User: The target is spermidine N(1)-acetyltransferase from Chloroflexota.

Target sequence: MTINGTRIRLRRIERSDIPTFVRWFNDPEVRQGLLMYLPMSLAGEEKWFEHQVETDRLIFGIETLAGQLIGNLGIEPVDWKNRNAEIGIVIGEKEYWNQGYGTEAIVTVLRFMFTEMNLHRVMLRVFDFNHRAQRCYEKCGFVLEGRLRQSFYHQGQYCDELVMGLLRDDYLKDHPLA

Starting minibinder: NNEIKALASQYRMLFKEYGFLLYLYNIIFNSGGDSEEDQELMRELMELMEEVMEKMEEVMEEMEEVIRAQ

Folding the sequences together gives this model.
Amino acid sequence: MTINGTRIRLRRIERSDIPTFVRWFNDPEVRQGLLMYLPMSLAGEEKWFEHQVETDRLIFGIETLAGQLIGNLGIEPVDWKNRNAEIGIVIGEKEYWNQGYGTEAIVTVLRFMFTEMNLHRVMLRVFDFNHRAQRCYEKCGFVLEGRLRQSFYHQGQYCDELVMGLLRDDYLKDHPLA
Amino acid sequence: NNEIKALASQYRMLFKEYGFLLYLYNIIFNSGGDSEEDQELMRELMELMEEVMEKMEEVMEEMEEVIRAQ
Repeated sequence: MTINGTRIRLRRIERSDIPTFVRWFNDPEVRQGLLMYLPMSLAGEEKWFEHQVETDRLIFGIETLAGQLIGNLGIEPVDWKNRNAEIGIVIGEKEYWNQGYGTEAIVTVLRFMFTEMNLHRVMLRVFDFNHRAQRCYEKCGFVLEGRLRQSFYHQGQYCDELVMGLLRDDYLKDHPLA
Repeated sequence: NNEIKALASQYRMLFKEYGFLLYLYNIIFNSGGDSEEDQELMRELMELMEEVMEKMEEVMEEMEEVIRAQ
């Protein structure tokens, strides 16, 4: 399954991608982002190990049109009763940071989630010190919904975790179907 | 209890990292995994998973110490 954006495409992760992921995990600066924003959720805490293999989560590689893997984006297991899901995104190649590729990947997956998956709501989490990501998500239409006070310890300080959401009706105002 | 909340969040994120590393390992394993390159990648992923497990153990020990101090 491939979802096309303008400068990127979202595709399944392939075996050939693994050396790149290993390199990202061995770079502390990149790994910190992977740790914070990996697209995984739990159906229940006691089921974490079992769910690694059996969940219906969608994990995409973010690929440039030239075929370079630059990041990953995931959709956590969908709450089909309430039609909502959480996403997470990481751009692993530093030369692609701050150039709109993350924004485009988010916009691309949101189109898929709201129009093909028929979701009502999409959410994500972002740490309070990541002001650029917060602004990026706001530009994509996400709204601050909550703050988990001092939920993360980082470099000698306690930090807040922000919860942001986007409703289908608000998305469609900016991206009409017809 | 900000210390416990932060440590619990850190543990959860490490657990997510472990799960993603295992997912990558299984991609190679399910594709046969027989070449020297495949075996080296699987070894590197296992080393990363072991590192994550050590950090998770450290976080658990820290949580236990914080709980005992209260």

Reply: All structures and effects on binding described here are computed rather than measured.

User: The first trial changes the binder's Met13 to Ala and Ile27 to Met in helix 1, and Arg68 to Ala in helix 2. What happens?

Reply: Together they are predicted to strengthen binding, and this design becomes the parent. Ala13 still touches target Leu35 and Phe152 but gives up Met36 and Phe127. Where Ile27 lay against target Arg15 and Ile18, the longer, flexible Met27 lies along Ile13, Glu14 and Arg15. Position 68 has no lasting contact either way, and no single substitution can take the credit.

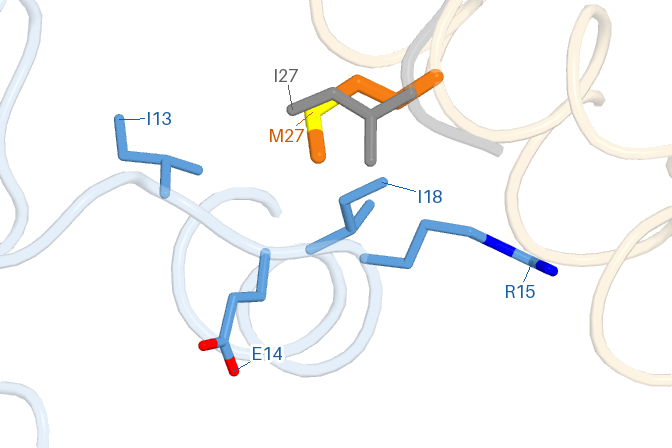
Binder Ile27 to Met, with the old side chain gray, the new one orange, and target Ile13, Glu14, Arg15 and Ile18 blue. Only one of the repeated predictions is pictured each time, with dashes for its possible hydrogen bonds; a bond that most other predictions lack is treated as absent in the text.

User: What about Lys16 to Tyr in helix 1 with Glu51 to Tyr in helix 2?

Reply: The pair is predicted to weaken binding, so the parent stays. Position 16 shifts from target Met40 to Leu38. Tyr51 rests against target Arg31 but cannot replace glutamate's salt bridge to it, which may account for part of the loss.

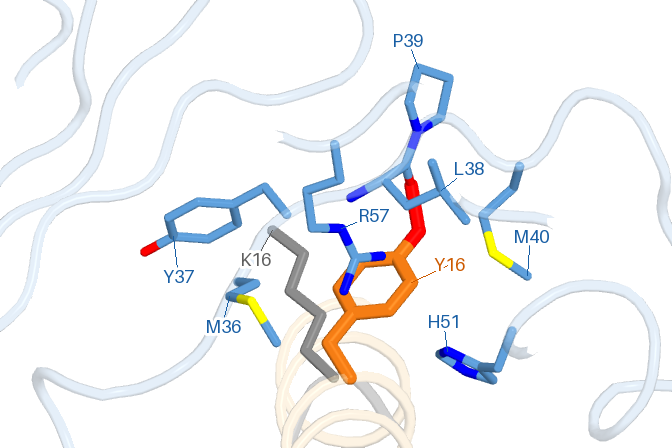
Binder Lys16 to Tyr, with target residues including Leu38 and Met40.

User: And Asn2 to Gln, at the start of helix 1, with Glu62 to Met, late in helix 2?

Reply: Binding is predicted to strengthen, and both carry forward. Asn2 grazed target Gln150 and Tyr158, while Gln2 grazes Arg149 and Gln150. Met62 settles against target Tyr153, where glutamate had no steady partner. Binder Glu3 also gains a hydrogen bond to target Tyr158, and binder Ala6 trades packing against Tyr153 for a backbone-to-backbone hydrogen bond. Either substitution could be helping to seat this end.

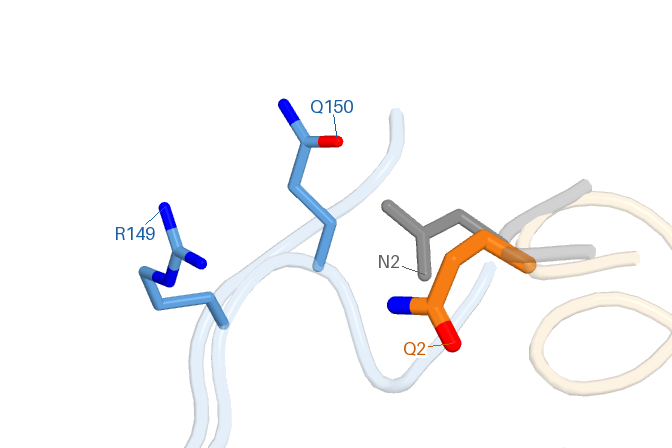
Binder Asn2 to Gln, with target Arg149 and Gln150.

User: How does Met27 to Tyr fare alone?

Reply: It is predicted to weaken binding greatly and is dropped. Met27 fits along target Ile13, Glu14 and Arg15, whereas the variant cannot be placed reliably. A rigid aromatic ring may be too bulky there.

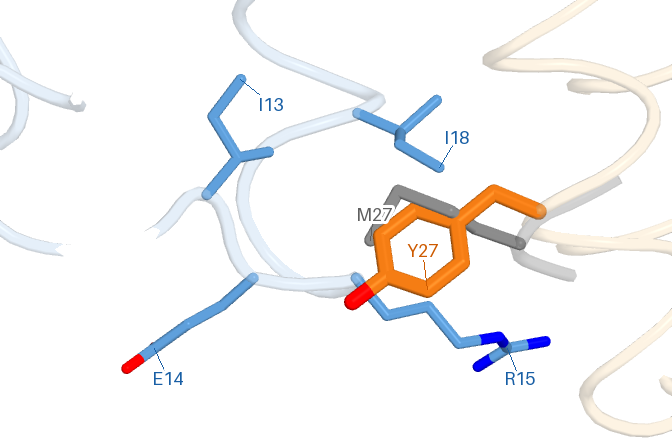
Binder Met27 to Tyr, with target Ile13, Glu14, Arg15 and Ile18.

User: What does Val52 to Thr do in helix 2?

Reply: This substitution is predicted to strengthen binding and joins the parent. Valine only brushed target Arg31. Threonine, similar in size but carrying a hydroxyl, hydrogen-bonds to it, and the backbone of binder Leu48 gains a bond to it too. The benefit probably comes from giving that arginine more polar partners.

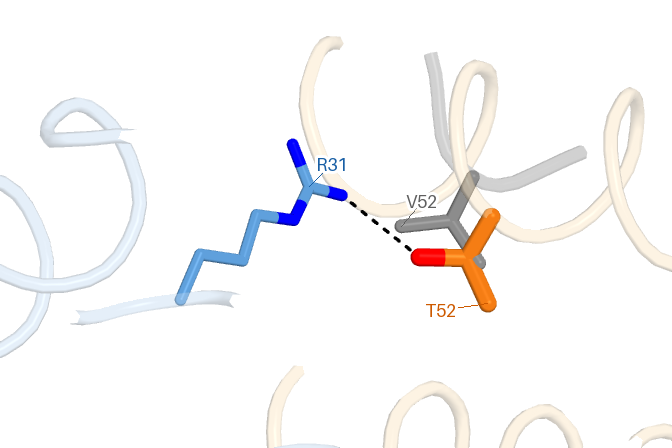
Binder Val52 to Thr, with target Arg31.

User: What about Ser9 to Asn in helix 1 with Glu44 to Gln in helix 2?

Reply: Predicted binding is essentially unchanged, and neither is kept. Asn9, like serine, bonds to the backbone of target Ser151 and touches Phe152. Gln44 leans on target Val22 as glutamate did, a contact unlikely to need a charge.

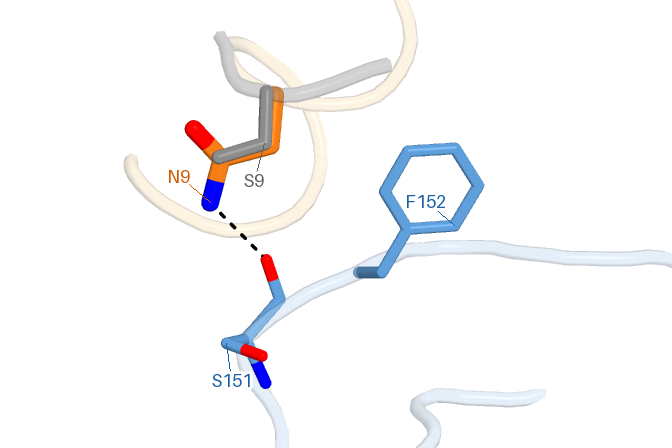
Binder Ser9 to Asn, with target Ser151 and Phe152.

User: And Leu14 to Arg in helix 1, with Leu41 to Phe and Leu48 to Phe in helix 2?

Reply: These are predicted to weaken binding sharply, so the leucines stay. In the parent, Leu14 meets target Leu35, Leu41 meets target Ile18 and Pro19, and Leu48 meets target Phe25 and Arg31. The variant has no dependable bound structure. Added charge or bulk at these largely nonpolar contacts could be responsible.

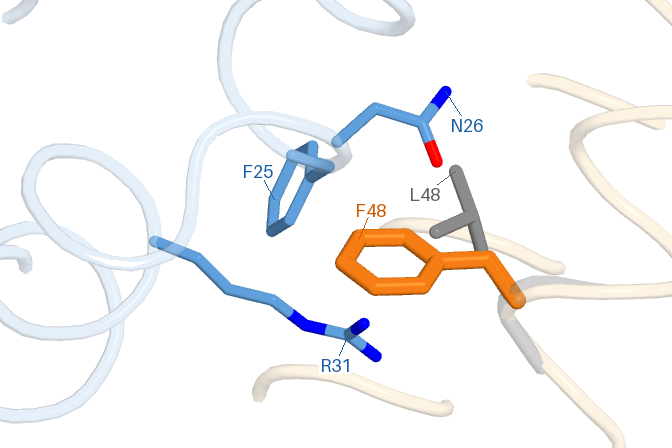
Binder Leu48 to Phe, overlaid on the parent's pose, with target Phe25, Asn26 and Arg31.

User: What follows from Gln10 to Met and Leu21 to Gln, both in helix 1?

Reply: Binding is predicted to weaken, and both are discarded. Met10 keeps glutamine's contacts with target Phe152 and Tyr153 and adds Leu35. Gln21 still meets target Phe25, though a polar amide may suit that ring less than leucine does. Elsewhere, binder Phe20 picks up target Leu38, while binder Leu48 loses its backbone bond to target Arg31.

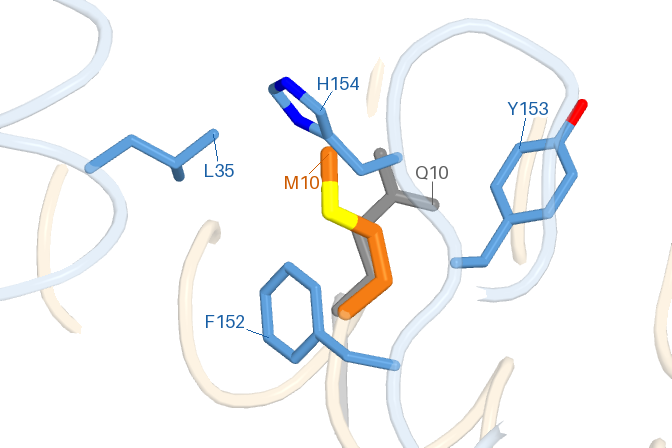
Binder Gln10 to Met, with target Leu35, Phe152, Tyr153 and His154.

User: How about Gln2 to Arg, Lys16 to Ser and Tyr23 to Met, all in helix 1?

Reply: The combination is predicted to weaken binding and is not kept. In the current parent, Gln2 hydrogen-bonds to the backbone of target Arg149 and Gln150, whereas Arg2 brings a like charge near Arg149. Ser16 forfeits the salt bridge that lysine now makes with target Glu76 and only skims Arg57. Met23 leaves target Met40 for a faint touch on Ile59, and binder Phe20 loses Met40 too. Poorer charge pairing is a plausible cause.

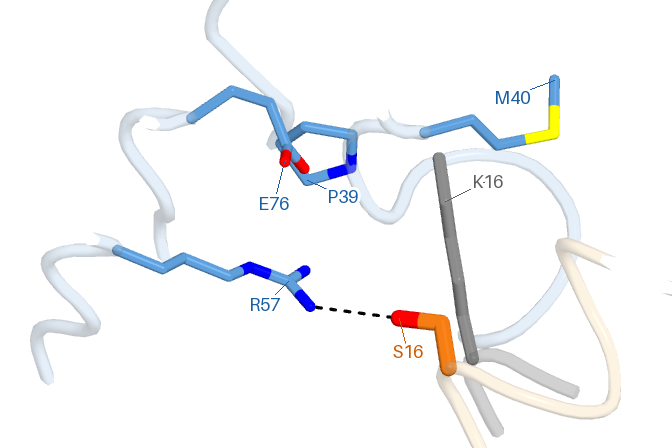
Binder Lys16 to Ser, with target Pro39, Met40, Arg57 and Glu76.

User: What happens with Ala13 to Phe and Met62 to Ser?

Reply: They are predicted to weaken binding severely, leaving the parent in place. Phe13 touches target Leu35 and Phe152 just as alanine did, while Ser62 loses target Tyr153. Binder Ala6 and Leu48 lose their backbone hydrogen bonds, and binder Leu14 comes off target Leu35. The large ring may be wedging helix 1 away, although this trial does not isolate it.

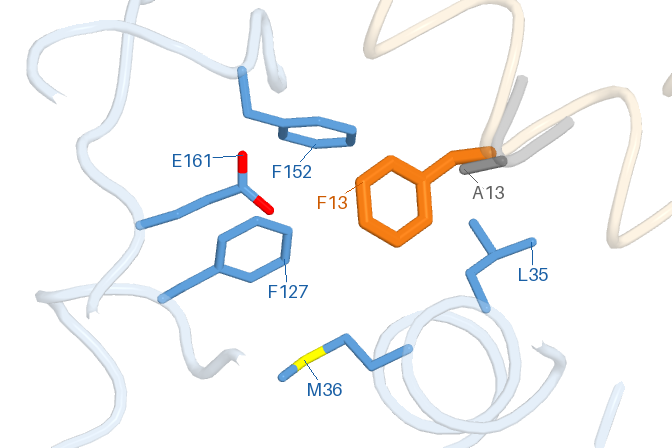
Binder Ala13 to Phe, with target residues including Leu35, Met36 and Phe152.

User: And Met27 to Tyr combined with Asp38 to Tyr in helix 2?

Reply: This pair is predicted to weaken binding greatly and is set aside. No trustworthy pose emerges. Tyrosine cannot reproduce Asp38's salt bridge to target Arg15, but Tyr27 alone already gave a large loss, so the cost of replacing Asp38 is unknown.

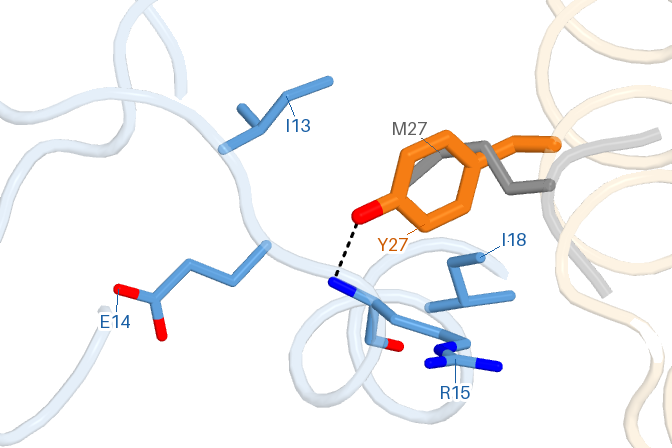
Binder Met27 to Tyr, beside target Ile13, Glu14, Arg15 and Ile18.

User: What about Lys5 to Arg in helix 1, with Ala13 to Met and Met27 to Ile?

Reply: Binding is predicted to weaken substantially, and none carries forward. Arg5 loses lysine's slight contact with target Ser151. The other two restore starting residues: Met13 regains target Met36, and Ile27 exchanges target Ile13 and Glu14 for Ile18. As in the Phe13 variant, binder Leu14 loses target Leu35 and binder Leu48 loses its bond to target Arg31, hinting that bulk at position 13 disturbs the fit.

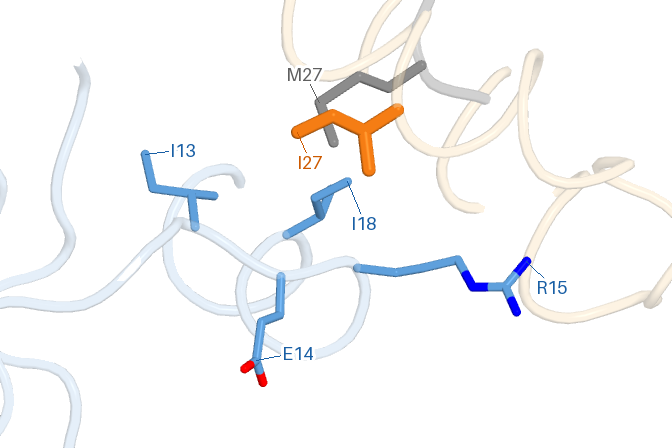
Binder Met27 to Ile, with target Ile13, Glu14, Arg15 and Ile18.

User: What does Met62 to Val do alone?

Reply: It leaves predicted binding about the same, so Met62 stays. The shorter valine scarcely reaches target Tyr153, suggesting that methionine's packing on that ring contributes little.

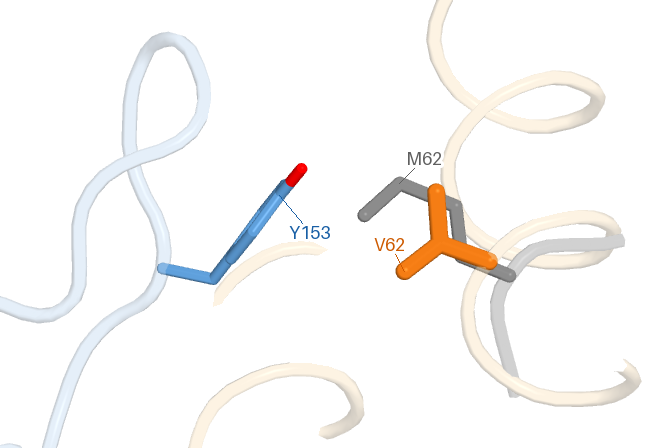
Binder Met62 to Val, with target Tyr153.

User: And Tyr23 to Met by itself?

Reply: Predicted binding holds steady, and the parent keeps Tyr23. Methionine again swaps target Met40 for a glancing contact with Ile59. The earlier loss involving Met23 therefore probably owes more to Arg2, Ser16 or both.

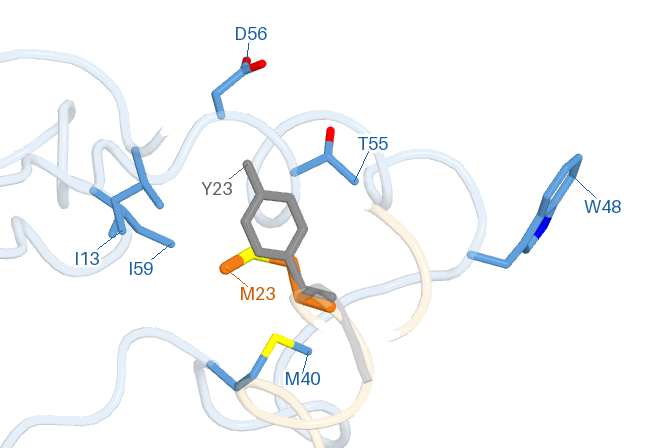
Binder Tyr23 to Met, with target residues including Met40 and Ile59.

User: How do Gln2 to Asp and Leu24 to Phe fare in helix 1?

Reply: They are predicted to weaken binding sharply and are rejected. The parent's Gln2 bonds to the backbone of target Arg149 and Gln150, and its Leu24 nestles against target Ile18 and Phe21. The variant's placement is too uncertain for contacts to explain the loss.

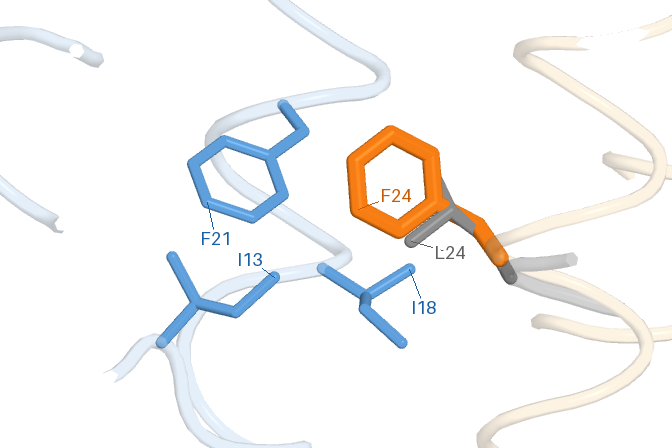
Binder Leu24 to Phe, with target Ile13, Ile18 and Phe21.

User: Which design comes out best overall?

Reply: It is the parent carrying Asn2 to Gln, Met13 to Ala, Ile27 to Met, Val52 to Thr, Glu62 to Met and Arg68 to Ala. Its interface is confidently modelled, and it is predicted to bind far more strongly than the starting design.

Final sequence: NQEIKALASQYRALFKEYGFLLYLYNMIFNSGGDSEEDQELMRELMELMEETMEKMEEVMEMMEEVIAAQ

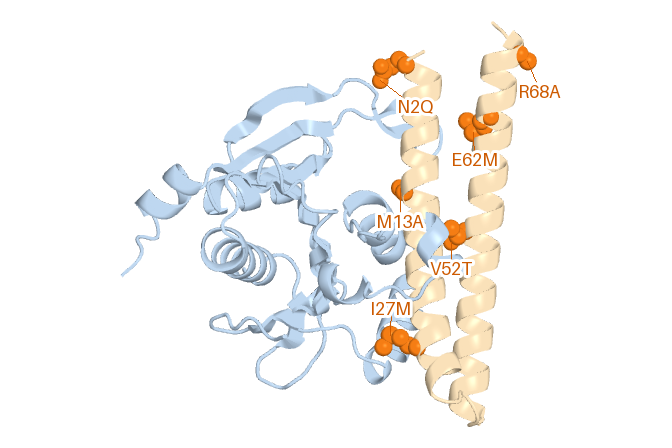
The final complex, with the target pale blue, the binder pale orange and side chains that differ from the start as orange spheres.

User: What does this target want from a binder?

Reply: The predictions favor a nonpolar core in which binder Phe20, Leu21, Leu24, Leu41 and Leu48 cover target Ile18, Phe21 and Phe25, with binder Leu14 against target Leu35. They also appear to favor a small residue at binder position 13 and flexible methionine at 27, though much of that evidence comes from combined substitutions.

Around the core, the models favor matched polar partners. The clearest is a small hydrogen-bonding side chain at binder position 52, joining Glu51 at target Arg31. Binder Asp38 and Lys16 pair with target Arg15 and Glu76 respectively, while binder Gln2, Ala6 and Ser9 hydrogen-bond to the target backbone between Arg149 and Tyr153. Binder positions 9, 23, 44 and 62 tolerate some change.

The predictions argue most directly against tyrosine at binder position 27. Less certainly, they discourage bulk at 13, aromatic or polar replacements for the interface leucines, a charge at 2, and giving up salt bridges.